Biochemist: The target is a glutathione transferase from fabids, with this sequence: MAEEVVLFAAFKAYWGEEKEREKDVEEICGLLKFLEEELKEKRFFGGKSIGMVDIIANSIAFWLGVFEEASGVKLLMREKFPKLTNWSHEFVSNSVVKECLPPREKLVAYFRNRFGGSNASK

The starting minibinder is: SIFSIFKVNFKQLKIMKKLLKFSNKLIKIFYASLADSDDDDDIDDEIKEIFEEYMAKYKDKLKSLDSDDDDKFLKLTSDTIYLFFKLQLLFQ

This is the structural model for those sequences.
């Protein structure tokens, strides 16, 4: 409870006003639901291989994950979006994609400190 | 063929626009957290090193995507990745 309150407060400072955040979260969740349905039984949005939509969706597969881990906010939940979650893991694990992505752990550590995920709240 | 790789229908274009809007929102949140730093110079050095490694690894692929022979969706993809990198540079 206290840890959630501290992370939420720091998160608010960087997202903007509460009403805008709530609207943004609804839009993001709607997008995730739409993508979950659009993936259907496909391995990638491009079908059997990575296509243009997959490449642009790296914001979900990689950068959203960095944000979630650094902020403690959960949006891409496996329980709600199992296909999109599996897709995200497979996309970032692709050898060519992996070569193009920045180091995830350094980014998470950096932004966690900025978002106020310090031990001060524990 | 290369044309089959770059074919994008209207539905895919709609998805890509929504993804770019989401990407822009996420970039603004990351930027706001960095702009709140007063004068943390160690942030700049580490972030700069990450971007330099990232750009070095991606440079040849971006050059191939930037060809005039390529579909404009390849250029859009390159511009999207370049935008993420540019945002990270603005954190300096």

Structural biologist: All structures and binding outcomes here are computed, and none comes from a measurement.

Biochemist: In the binder's first helix, Leu34 rests against target Tyr110 and Phe111. Is L34D predicted to bind more strongly?

Structural biologist: No, far more weakly, and it cannot be placed reliably. Burying a charge against aromatic rings is probably costly.

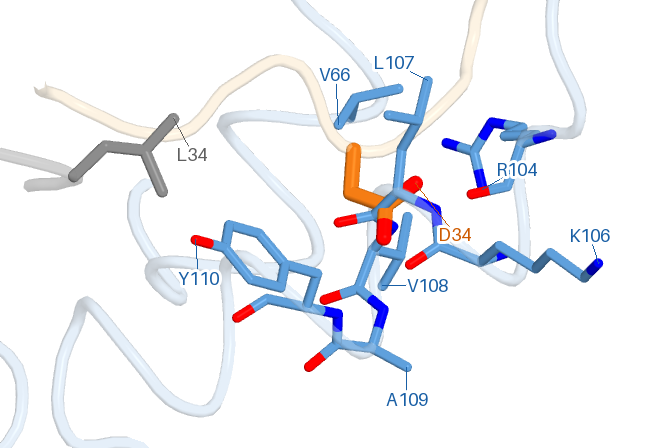
L34D overlaid on the earlier pose near target Leu107 and Tyr110, with the old side chain gray, the new one orange and target residues blue. Dashes in these pictures mark polar contacts in a single prediction; a bond that most other predictions lack is treated as absent in the text.

Biochemist: Binder Met16 contacts target Met52, Val53 and Ile56; Phe30 meets target Trp63, Val66, Phe67, Phe111 and Phe115; and Thr77 touches target Met52. How would you classify M16D+F30L+T77I?

Structural biologist: Predicted binding is greatly decreased, with no dependable pose. Aspartate among hydrophobic neighbours and the lost ring are both suspects.

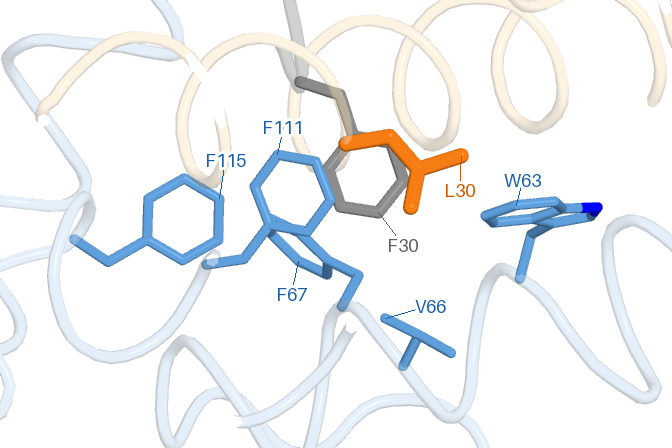
F30L overlaid on the earlier pose, with target Trp63, Phe67 and Phe111.

Biochemist: Binder Gln12 touches target Val53, Leu26 meets target Trp63 and Phe67, and Tyr58 has no stable contact. Does Q12M+L26N+Y58L bind more tightly or more loosely?

Structural biologist: Much more loosely, the prediction says, and its position is uncertain. Polar asparagine may suit those rings poorly, though the mutations cannot be separated.

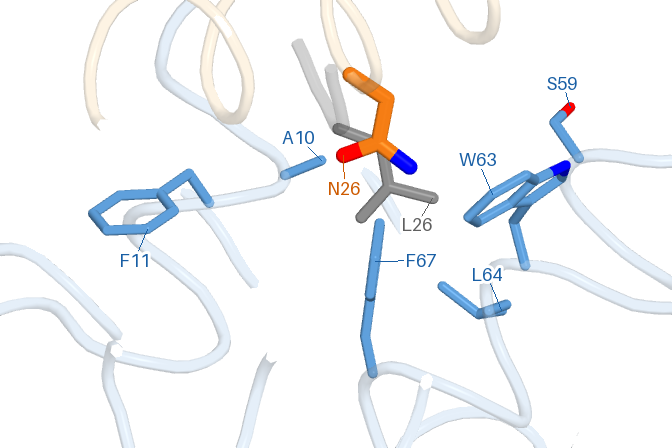
L26N with target Trp63, Leu64 and Phe67.

Biochemist: Does F30P, at the binder phenylalanine in the target's aromatic cluster, gain or lose affinity?

Structural biologist: It loses a great deal of predicted affinity, and no convincing complex emerges. Proline removes the ring and probably distorts the helix.

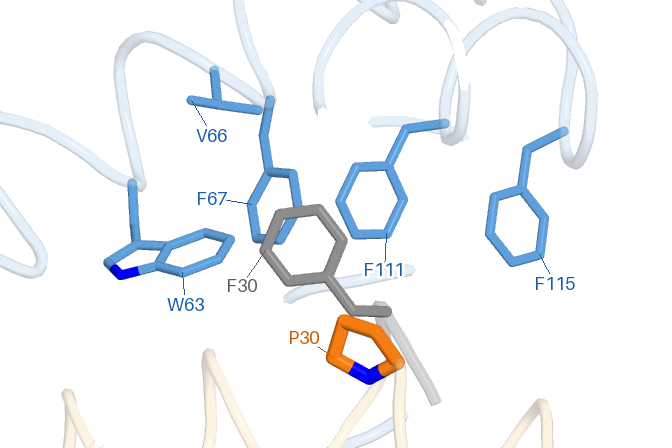
F30P with target Trp63, Phe67 and Phe115.

Biochemist: Binder Ser33 lies against target Tyr14, Arg114 and Phe115. Does S33P reduce affinity?

Structural biologist: Yes, predicted affinity falls, and the pose is unreliable. Proline lacks the backbone hydrogen a helix needs, which may unsettle this stretch.

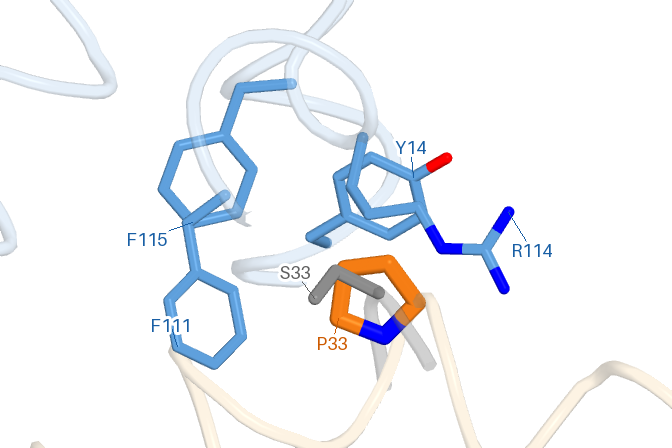
S33P overlaid on the earlier pose, with target Tyr14, Arg114 and Phe115.

Biochemist: K11R+F30Y changes binder Lys11, which has no lasting contact, and Phe30 in the aromatic cluster. Is stronger binding predicted?

Structural biologist: No, weaker, with no trustworthy placement. Tyrosine's hydroxyl may be hard to bury, although arginine's share is unknown.

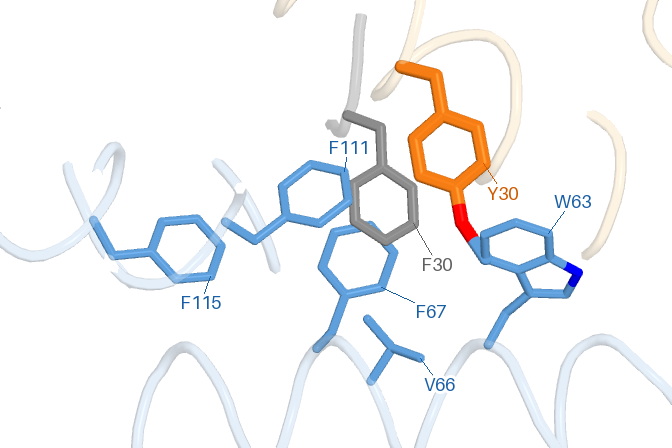
F30Y with target Trp63, Val66 and Phe111.

Biochemist: How would you classify K11H+I15H, which changes the same lysine and binder Ile15, a neighbour of target Phe34?

Structural biologist: Computed binding is sharply decreased, and the complex is poorly defined. Histidine may be too polar to replace that isoleucine. The starting sequence is still the working design.

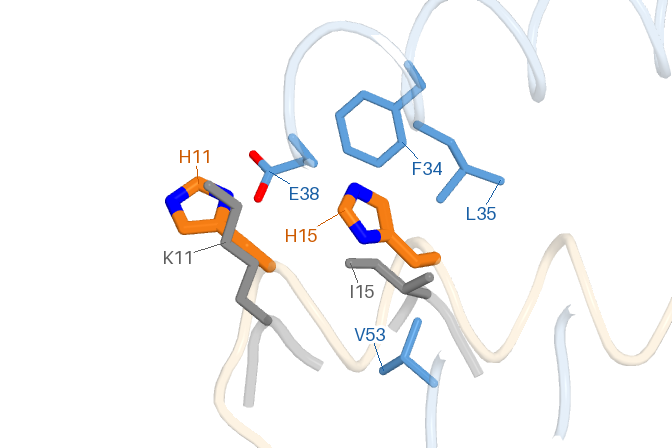
I15H and K11H with target Phe34, Leu35 and Glu38.

Biochemist: Binder Met16 sits on target Met52, Val53 and Ile56, while Lys28 has no regular partner. Is M16L+K28F tighter or looser?

Structural biologist: Tighter, by prediction, and it becomes the working design. Leu16 keeps methionine's partners, and Phe28 reaches target Tyr14. Binder Ser33 and Asp36 leave that tyrosine, and Ser37 loses its hydrogen bond to target Arg114. The added aromatic contact may help, but neither mutation is isolated.

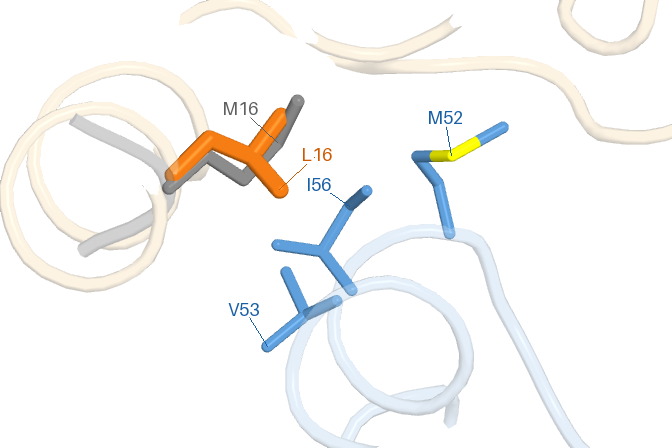
M16L with target Met52, Val53 and Ile56.

Biochemist: Binder Ser33 now touches target Arg114 and Phe115. Does S33L gain or lose affinity?

Structural biologist: It loses predicted affinity. Leucine adds target Phe111, but binder Phe6, Val8 and Lys25 lose contacts, and binder Glu52 approaches the like-charged target Glu4. The extra bulk may shift the binder.

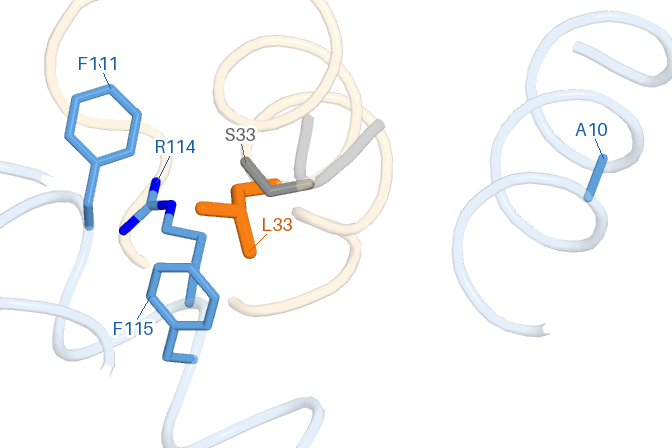
S33L with target Phe111, Arg114 and Phe115.

Biochemist: Binder Leu20 contacts target Ile56, Leu26 meets target Trp63 and Phe67, and Asp36 grazes target Ala9. Does L20F+L26E+D36S reduce affinity?

Structural biologist: Yes, predicted affinity drops steeply, leaving no credible pose. As with asparagine, a polar group at 26 is a plausible cause, again unseparated from its companions.

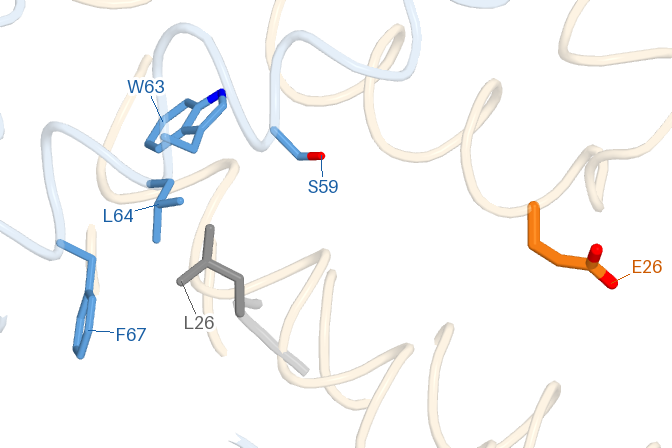
L26E overlaid on the earlier pose, with target Trp63, Leu64 and Phe67.

Biochemist: Phe73, in the binder's fourth helix, makes no consistent target contact. Is F73I predicted to bind more strongly?

Structural biologist: Yes, and it joins the working design. Ile73 also stays clear of the target, but binder Lys11 gains a salt bridge to target Glu38, and binder Phe84 meets target Ser59. The effect seems indirect, perhaps through the binder's internal packing.

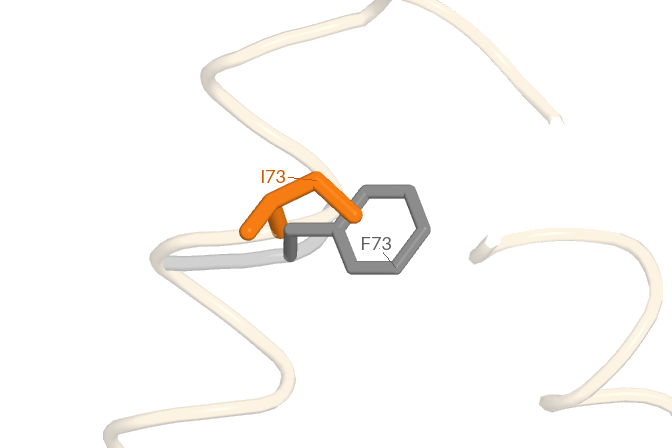
F73I, with no target residue near enough to draw.

Biochemist: How would you classify S33L on this background, where the serine still touches target Arg114 and Phe115?

Structural biologist: Predicted binding is greatly decreased. Leucine adds target Tyr14 and Phe111, but binder Phe30 loses target Phe115. Crowding is possible, though the contacts hardly explain so large a drop.

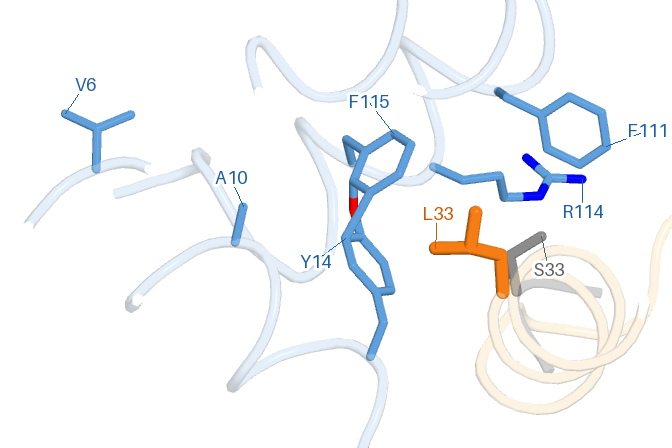
S33L with target Tyr14, Phe111, Arg114 and Phe115.

Biochemist: Binder Gln12 touches target Val53; Phe22 nestles among target Ile28, Leu31, Ser59, Ile60 and Leu64; and Asp44 hydrogen-bonds to target Tyr110 and pairs with target Arg114. Is Q12K+F22P+D44N tighter or looser?

Structural biologist: Far looser in the prediction, with no settled placement. Proline could empty a pocket and kink the helix, while asparagine gives up a salt bridge's charge. Either might matter.

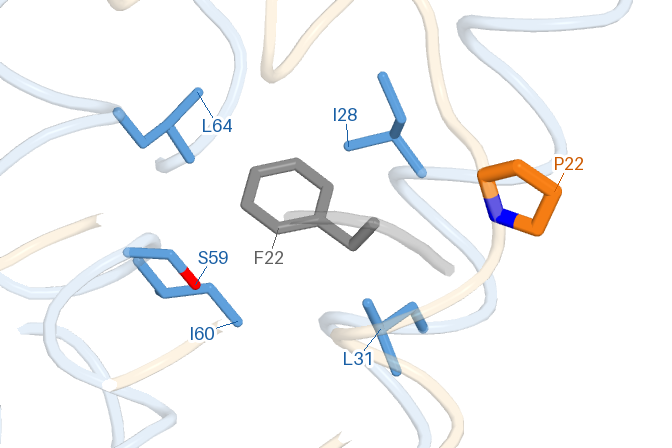
F22P overlaid on the earlier pose, with target Ile28, Leu31 and Ile60.

Biochemist: Binder Leu34 currently contacts target Tyr110 and Arg114. Does L34I gain or lose affinity?

Structural biologist: Neither, by prediction, so it is not kept. Isoleucine meets target Tyr110 and Phe111, apparently preserving the hydrophobic character that aspartate removed.

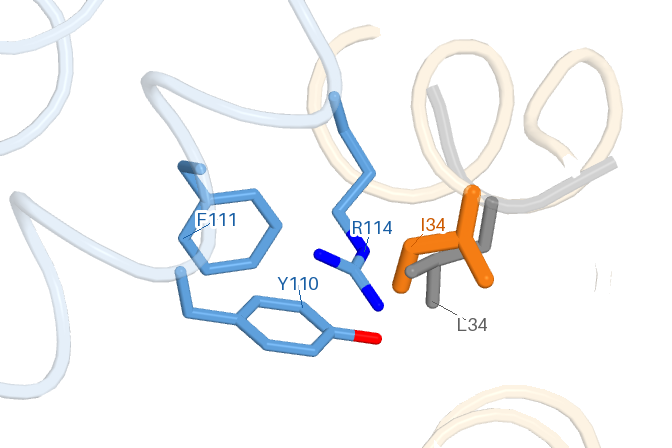
L34I with target Tyr110, Phe111 and Arg114.

Biochemist: K11R+I29L+L34I pairs that mutation with changes to binder Lys11, salt-bridged to target Glu38, and Ile29, which meets target Tyr14, Trp15, Phe67 and Phe115. Does it reduce affinity?

Structural biologist: No, predicted affinity rises, and all three enter the working design. Leu29 trades target Phe115 for Phe11, Ile34 touches target Phe111 and Arg114, and Arg11 only brushes target Glu38. Binder Phe91 also reaches target Lys106. Leu29 may fit the rings better, but the gain belongs to the combination.

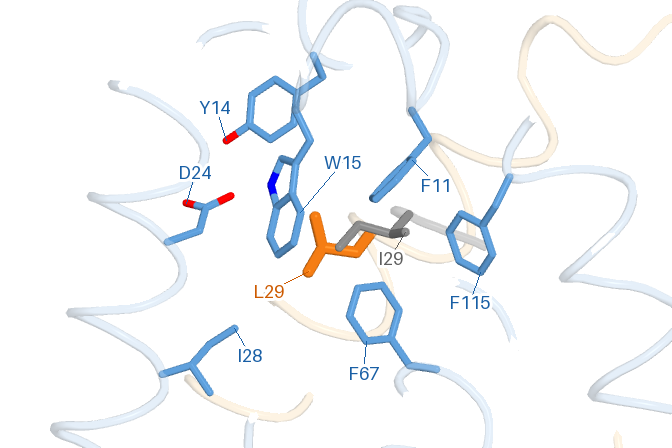
I29L with target Phe11, Tyr14, Trp15 and Phe67.

Biochemist: Binder Ser33 still meets target Arg114 and Phe115, and Tyr58 now touches target Leu7. Is S33L+Y58K predicted to bind more strongly?

Structural biologist: No, much more weakly. Leu33 exchanges target Arg114 for Phe11, Lys58 finds no stable partner, and binder Phe51 leaves target Phe111. Both mutations may contribute.

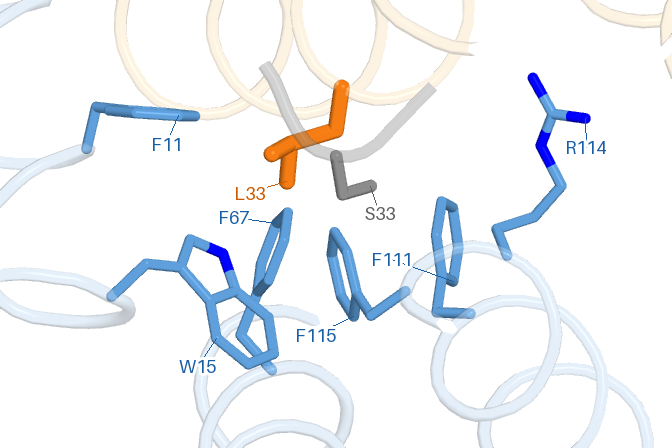
S33L with target Phe11, Arg114 and Phe115.

Biochemist: How would you classify L13I+S33L, combining that serine mutation with one at binder Leu13, which lacks a persistent contact?

Structural biologist: Computed binding is decreased. Ile13 finds no partner either, Leu33 keeps only target Phe115, and binder Ala32, Phe51 and Phe91 lose contacts. Bulk at 33 again seems the likelier cause.

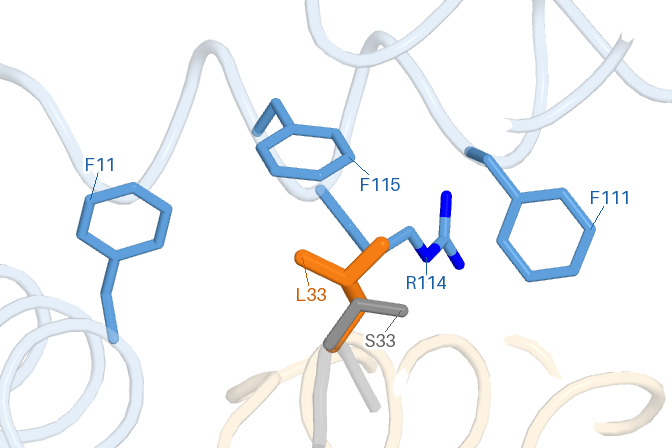
S33L with target Phe11, Phe111 and Phe115.

Biochemist: Binder Ile2 skims target Met52, and Ile81 rests on target Ile56. Is I2F+I81M tighter or looser?

Structural biologist: Neither; predicted binding is similar, and the working design stands. Phe2 has no regular contact, while Met81 adds target Ile55. Binder Lys25 gains a salt bridge to target Glu27 as binder Asp39 loses one to target Arg114, so the changes may cancel.

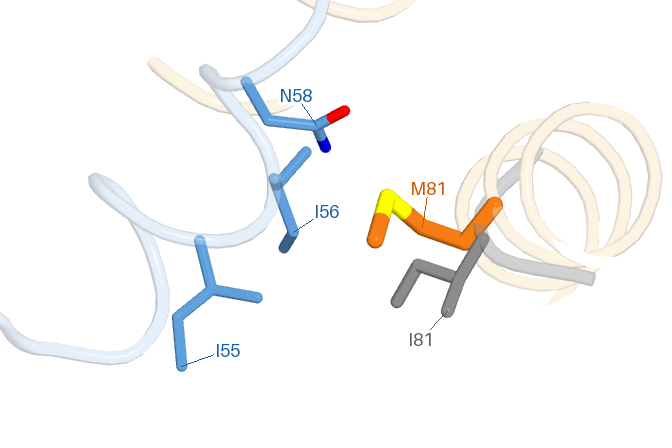
I81M with target Ile55, Ile56 and Asn58.

Biochemist: Does S33L alone, replacing the serine beside target Arg114 and Phe115, gain or lose affinity on this working design?

Structural biologist: It loses predicted affinity. Leucine meets target Phe67 and Phe115 but leaves Arg114, and binder Asp39, Phe51 and Phe91 lose contacts. This site seems to suit a small residue. The milder loss also suggests that Y58K added a penalty earlier.

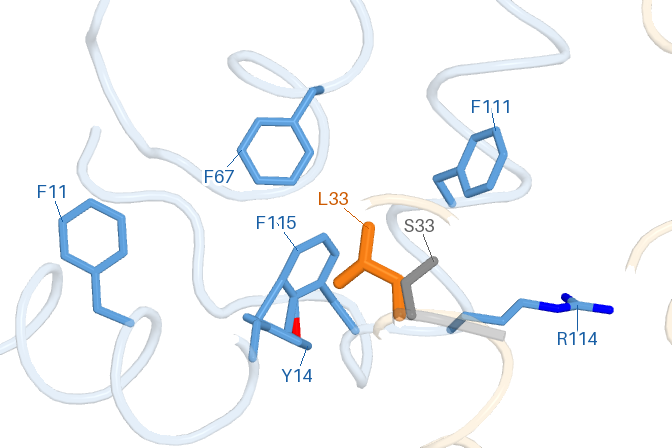
S33L with target Phe67, Arg114 and Phe115.

Biochemist: Which candidate is best overall?

Structural biologist: The one carrying K11R+M16L+K28F+I29L+L34I+F73I, which has a confidently modelled interface and is predicted to bind far better than the start: SIFSIFKVNFRQLKILKKLLKFSNKLIFLFYASIADSDDDDDIDDEIKEIFEEYMAKYKDKLKSLDSDDDDKILKLTSDTIYLFFKLQLLFQ

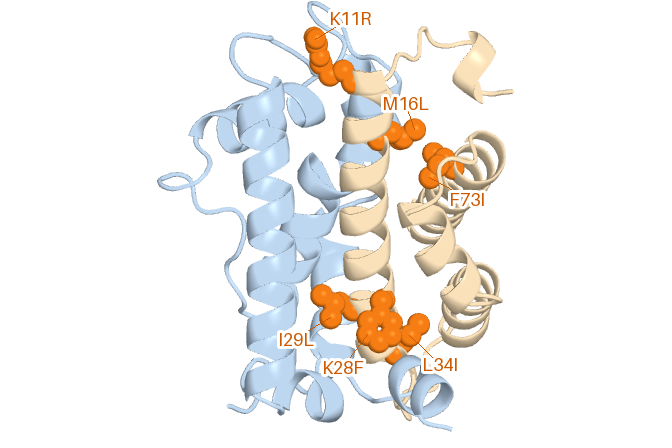
The final complex, with the target pale blue, the binder pale orange and side chains differing from the start as orange spheres.

Biochemist: What does this target want from a binder?

Structural biologist: The predictions favor a first helix with a hydrophobic face. Binder Leu16 and Leu19 cover target Ile56, Phe22 fills the pocket around target Ile28 and Ile60, and Leu26 and Phe30 meet target Trp63 and Phe67. Binder Phe28 and Leu29 engage target Tyr14, and either leucine or isoleucine suits position 34.

Around that core, the model pairs binder Lys25 with target Asp24, and binder Asp39, Asp41 and Asp44 with target Arg114. Binder Tyr58 covers target Leu7, Phe84 supports the contact with target Trp63, and the smaller isoleucine is preferred at 73, off the interface.

The predictions favor keeping serine at 33, even when leucine touches more of the target, and phenylalanine at 30. They disfavor proline in the first helix and charged or polar groups at 15, 16, 26 and 34, although among those four only position 34 is tested alone.